# Mutating a minibinder against a nucleoside diphosphate kinase regulator

The target is the nucleoside diphosphate kinase regulator from Cystobacterineae.

Target sequence: MTTPNRILVTTENLERLSHLVEKLGNGRYADQVAQLEVELARAEVVPSSELPPDVVTMNSRVLFEVEGTGERRIVTLSWPNEANLDPSRVSVLAPVGIALLGLRPGDVFEYAVPGDHRRRLKVLQVIYQPESESRPTPPQAA

Starting binder: SSKSGLPKSEKEYMKFLEKFMKDFIELEKKRDPGDKEIMEELKIAGAFIVQSYHMFKILFPPNQ

Every structure and effect described here comes from computational prediction, not from experiment.

## S2N/I44V/A45H

Problem: The starting binder is the first parent, the best design so far. How does it respond to S2N/I44V/A45H, in the N-terminal loop and helix 2?

Solution: Predicted binding is about the same, so the parent stays. Binder V44 keeps target P80 but trades N81 for A83, while the larger H45 reaches target R28 and hydrogen-bonds to Y29. Binder position 2 remains peripheral. The new contacts bring no net benefit.

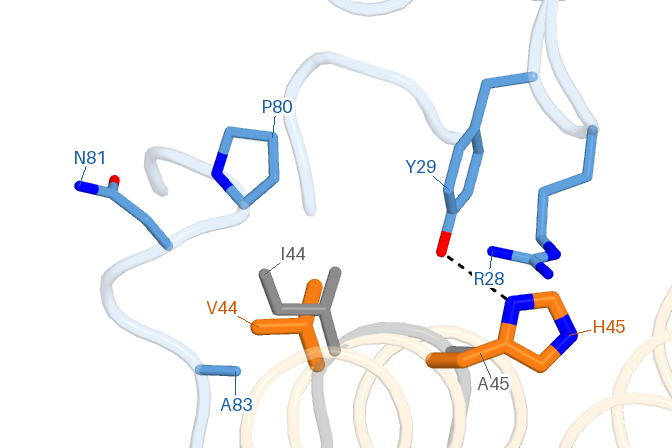
I44V and A45H near target R28, Y29, P80, N81 and A83, with old side chains gray, new ones orange and target residues blue. These views use one predicted model apiece and draw its polar contacts as dashes; the text follows the consensus of the predictions, so the two can differ.

## E41R/A47L/L59M

Problem: What does E41R/A47L/L59M, entirely within helix 2, do?

Solution: It is predicted to destabilize the complex severely. Binder E41 forms a salt bridge with target R28, whereas R41 brings two positive charges together. Binder L47 shifts from target A83 and N84 to L85, and M59 adds target V96 and L121. Repulsion is a plausible cause, though no mutation is isolated.

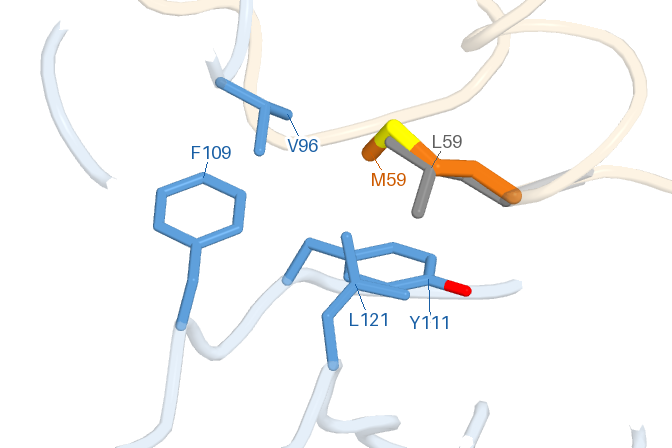
L59M with target V96, F109, Y111 and L121.

## S1W/E41D/F60E

Problem: S1W/E41D/F60E alters the N-terminus, helix 2 and the C-terminal loop. How does it fare?

Solution: Binding is predicted to be greatly impaired, and the mutant cannot be placed reliably. In the parent, F60 rests against target Y111 and V113, E41 pairs with target R28, and S1 only grazes the surface. Glutamate probably suits that hydrophobic patch poorly, and the shorter aspartate may strain the salt bridge.

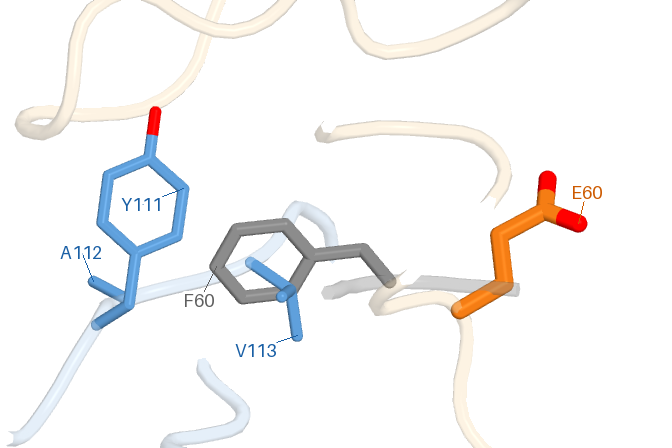
F60E with target Y111, A112 and V113.

## F48M/S52R/P61A

Problem: What follows from F48M/S52R/P61A, in helix 2 and the loop after it?

Solution: The prediction is strong destabilization, with no dependable binding geometry. The parent's S52 and P61 make little contact, but its F48 sits against target Y29, S91, L93 and A94. Flexible methionine may replace that flat ring poorly, or the bulky new arginine may crowd target A94.

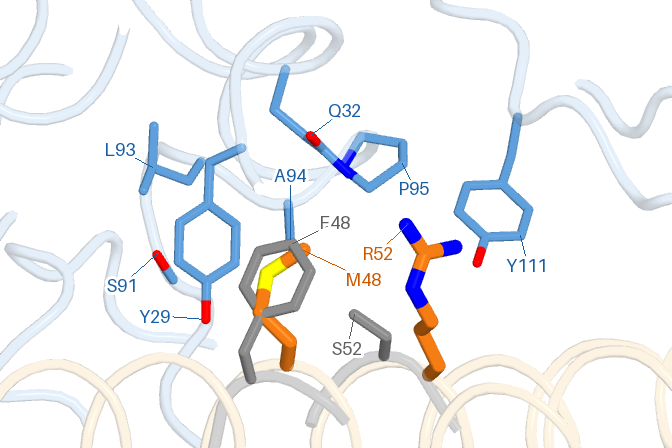
F48M and S52R amid target Y29, S91, L93, A94 and P95.

## S4E/A45H

Problem: Does S4E/A45H, pairing an N-terminal loop mutation with the helix 2 histidine, shift binding?

Solution: Predicted stability is essentially unchanged, and the parent is retained. Binder H45 again meets target R28 and hydrogen-bonds to Y29. Binder position 4 merely brushes target E39 instead of Q35. Once more, an extra hydrogen bond yields no overall gain.

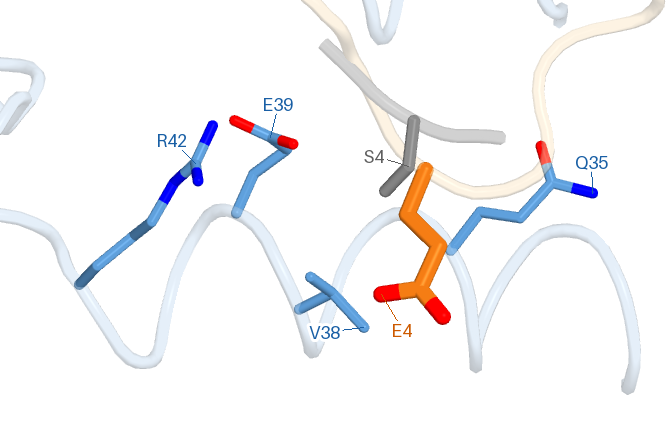
S4E near target Q35, V38, E39 and R42.

## S9T/H54R

Problem: What is the effect of S9T/H54R, in the N-terminal loop and helix 2?

Solution: The mutant is predicted to bind about as well as the parent, which stays. Binder T9 skims target A112 as serine does, and R54 preserves histidine's contact with target P87. Binder I58 loses target F64, and L59 its backbone hydrogen bond to target R119, without evident net cost.

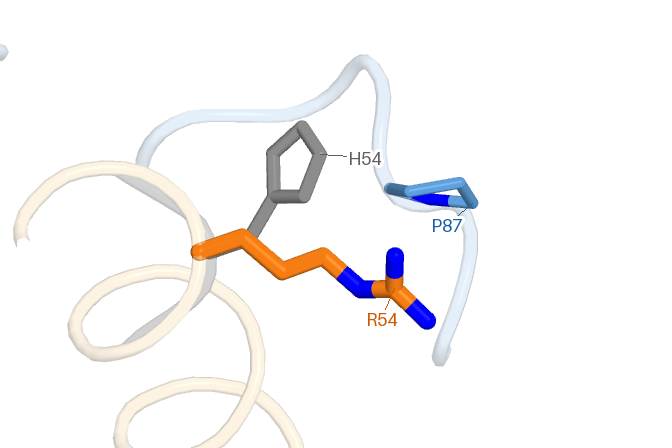
H54R beside target P87.

## F60V

Problem: How does F60V alone, in the C-terminal loop, affect the complex?

Solution: It is predicted to impair binding. Valine contacts target P114 in place of Y111 and V113. Binder L59 also loses its backbone bond to target R119, although F48 gains target Q32. Being hydrophobic seems insufficient here, and the ring's reach probably matters.

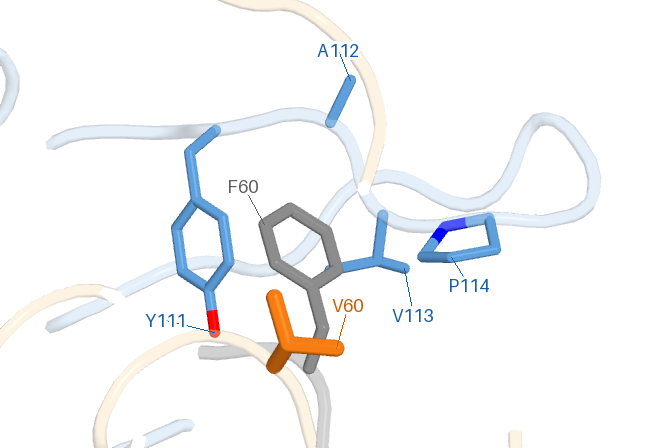
F60V with target Y111, A112, V113 and P114.

## K43R

Problem: K43R exchanges one positive residue for another in helix 2. Does it matter?

Solution: It is predicted to stabilize the complex, and this mutant becomes the parent. Lysine scarcely reaches target A83, whereas arginine hydrogen-bonds to the backbone of target N81 and A83. With charge conserved, the gain likely comes from the guanidinium group, whose several donors suit a loop's exposed carbonyls.

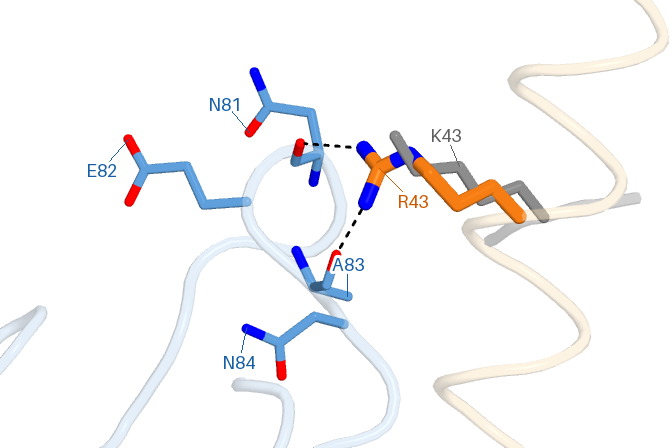
K43R beside target N81, E82, A83 and N84.

## F20S/L27R

Problem: What happens when helix 1 carries F20S/L27R?

Solution: A large loss of stability is predicted, and the binder's placement becomes uncertain. The parent's F20 lies against target R28, Y29 and Q32, a surface serine is probably too small to cover. Binder L27 lies near target R28, so arginine there could add repulsion. Either mutation may be responsible.

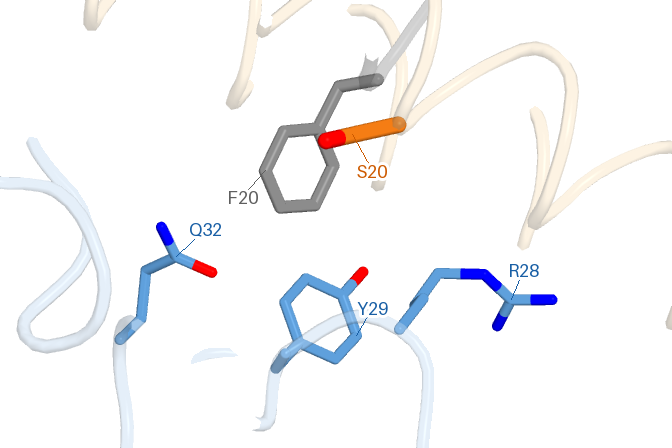
F20S superimposed on the parent's pose, with target R28, Y29 and Q32.

## L59A

Problem: What does L59A do at the end of helix 2?

Solution: It is predicted to impair binding severely. Alanine retains both the packing and the backbone hydrogen bond with target Y111, while distant binder K3 loses target E39. These contacts do not explain so large an effect, though leucine's bulk may fill space that alanine leaves empty.

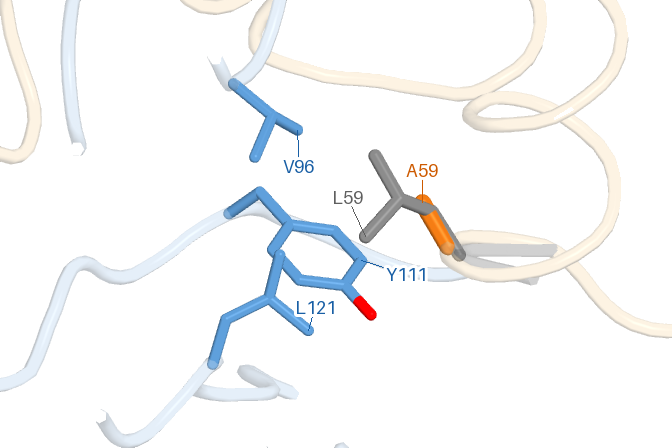
L59A with target V96, Y111 and L121.

## R43L/A47G

Problem: R43L/A47G changes successive turns of helix 2. What is the result?

Solution: The pair is predicted to destabilize the complex. Binder L43 touches target N81 but cannot make arginine's hydrogen bonds, and G47 gives up most contact with target A83 and N84. Glycine may also loosen the helix. A new salt bridge from binder E40 to target K23 and a hydrogen bond from binder Q51 to target D86 evidently do not compensate.

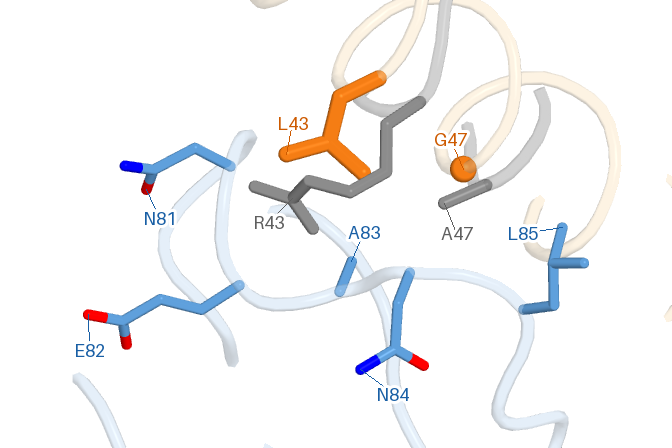
R43L and A47G along target N81 through L85.

## S4E/A47I/I58L

Problem: How does S4E/A47I/I58L, in the N-terminal loop and helix 2, compare with the parent?

Solution: It is predicted to improve binding, and all three mutations carry forward. Binder I47 keeps target A83 and N84 while adding L85. Binder L58 keeps target F64 and R73 while adding V66 and E71. Binder E4 hardly engages, and elsewhere K19 gains a salt bridge with target D31. Fuller hydrophobic packing is a reasonable explanation, but no single mutation can be credited.

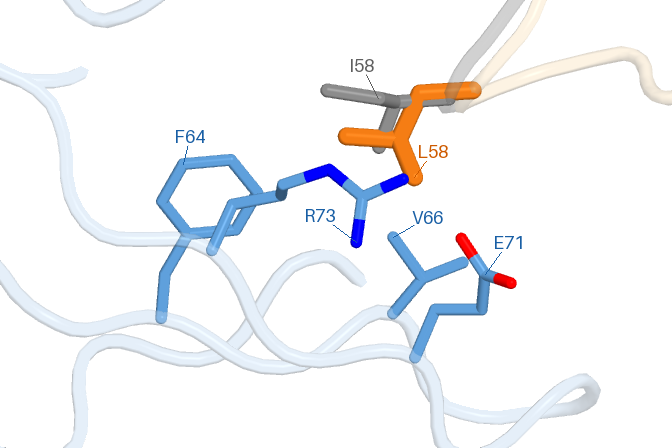
I58L with target F64, V66, E71 and R73.

## A45H

Problem: What does A45H do by itself in helix 2 of this parent?

Solution: Here it is predicted to destabilize the complex. Unlike alanine, histidine presses against target R28 and hydrogen-bonds to Y29. However, binder F20 loses its contact with R28, and binder K19 and D23 lose salt bridges to target D31 and R28, respectively. Histidine may displace interactions as it adds its own, making its net effect depend on the surrounding sequence.

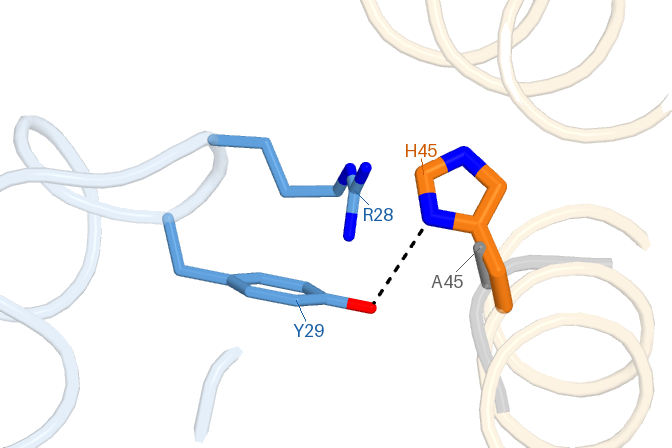
A45H beside target R28 and Y29.

## F48M/F60G

Problem: What is the outcome of F48M/F60G, in helix 2 and the C-terminal loop?

Solution: Predicted binding is sharply impaired, and no trustworthy arrangement emerges. The mutations remove one ring from target Y29, S91, L93 and A94, and another from target Y111 and V113. Their shares cannot be separated, but the result fits both phenylalanines acting as anchors.

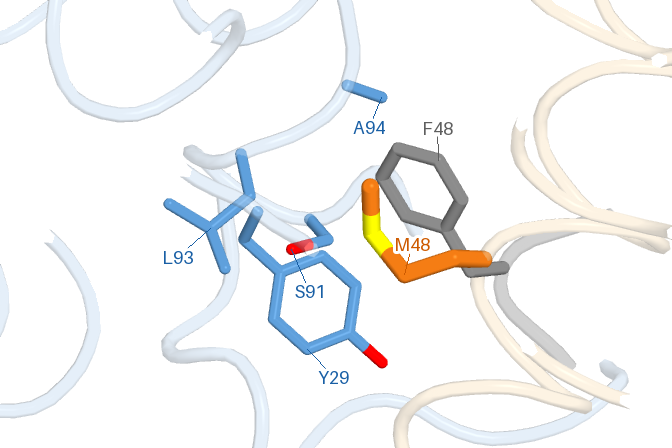
F48M with target Y29, S91, L93 and A94.

## L6M/L27P/I47L

Problem: L6M/L27P/I47L spans the N-terminal loop and both helices. How does the complex respond?

Solution: It is predicted to be greatly destabilized, leaving the new contacts unknown. In the parent, L6 nestles among target Q35, P95, I98, A99 and F109, L27 meets target R28, and I47 covers target A83 through L85. Proline may disrupt helix 1, although altered shapes at the other positions could contribute.

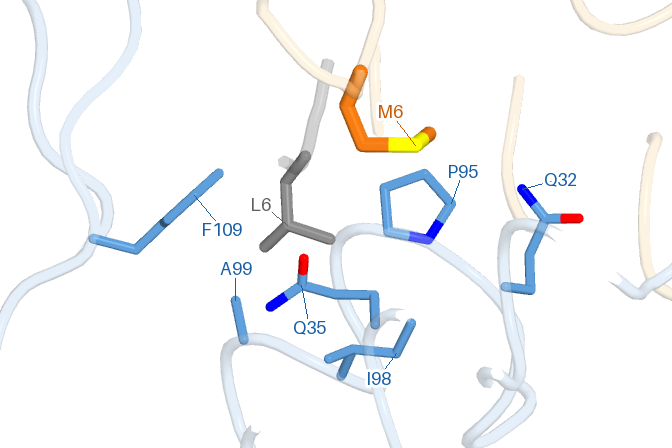
L6M overlaid on the parent's pose, with target Q35, P95, I98, A99 and F109.

## K8R/F20R

Problem: K8R/F20R places arginines in the N-terminal loop and helix 1. What happens?

Solution: The mutant is predicted to stabilize the complex and becomes the parent. Binder R8 keeps the backbone pairing with target A112, moves from Y111 to F109, and hydrogen-bonds to the E110 backbone. Binder R20 replaces aromatic packing with a hydrogen bond to the backbone of target R28. These bonds may help outweigh the lost salt bridges of binder K19 and D23, but neither mutation is tested alone.

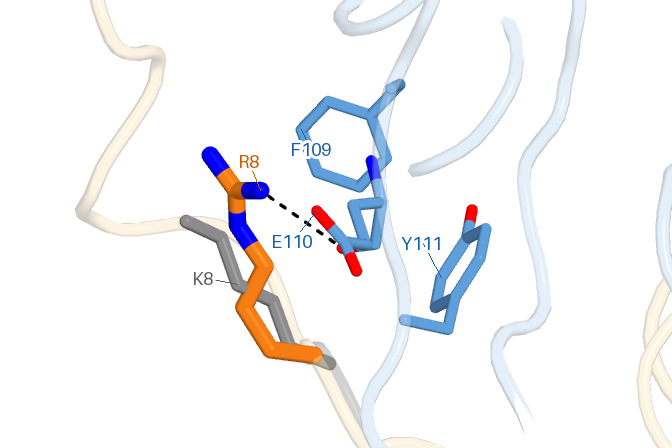
K8R with target F109, E110 and Y111.

## F48K/Q51V

Problem: How does F48K/Q51V, in the middle of helix 2, affect binding?

Solution: It is predicted to impair binding drastically, with no reliable model of the complex. The parent's Q51 hydrogen-bonds to the backbone of target N84, D86 and R89, which valine's side chain cannot do. Lysine would also bring charge to the largely nonpolar site around target Y29, L93 and A94. Both mutations plausibly contribute.

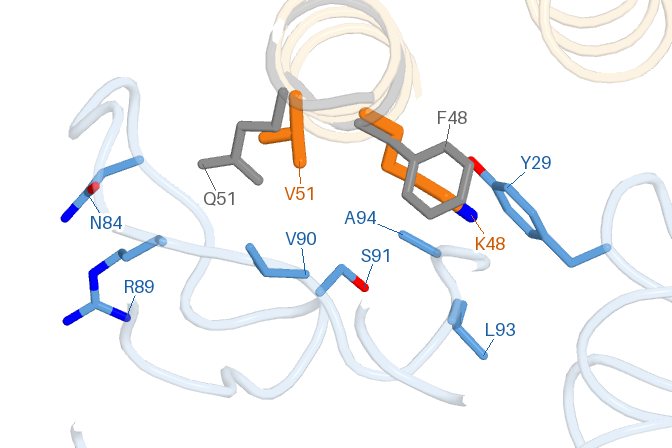
Q51V and F48K laid over the parent's pose, with target Y29, N84, R89, S91, L93 and A94.

## What this target wants from a binder

The best design carries S4E/K8R/F20R/K43R/A47I/I58L. It is predicted to bind far better than the starting binder, with a confidently modelled interface.

Final binder: SSKEGLPRSEKEYMKFLEKRMKDFIELEKKRDPGDKEIMEELRIAGIFIVQSYHMFKLLFPPNQ

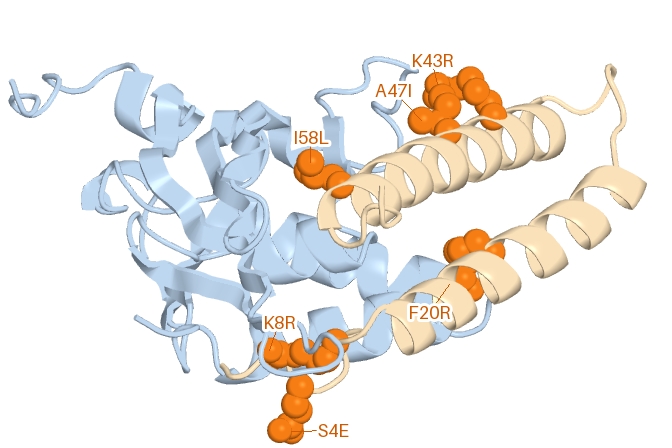
The final complex, with the target pale blue, the binder pale orange and side chains that differ from the start as orange spheres.

The predictions favor substantial hydrophobic side chains along and just beyond binder helix 2. Single mutations support leucine at 59 and phenylalanine at 60, both against target Y111. Combined mutations suggest phenylalanine at 48 against target Y29 and L93, isoleucine at 47 against target A83 through L85, and leucine at 58 against target F64 and V66.

Around this core, they favor side chains that hydrogen-bond to the target's backbone. Binder R43 is the clearest case, with less direct support for R8, R20 and Q51. Glutamate at binder position 41 appears well matched to target R28.

The predictions argue against shrinking binder L59 or F60, and A45H offers no benefit. On evidence from combined mutations, they also disfavor replacing F48 or Q51, putting positive charge at binder position 27 or 41, and introducing proline at 27 in helix 1.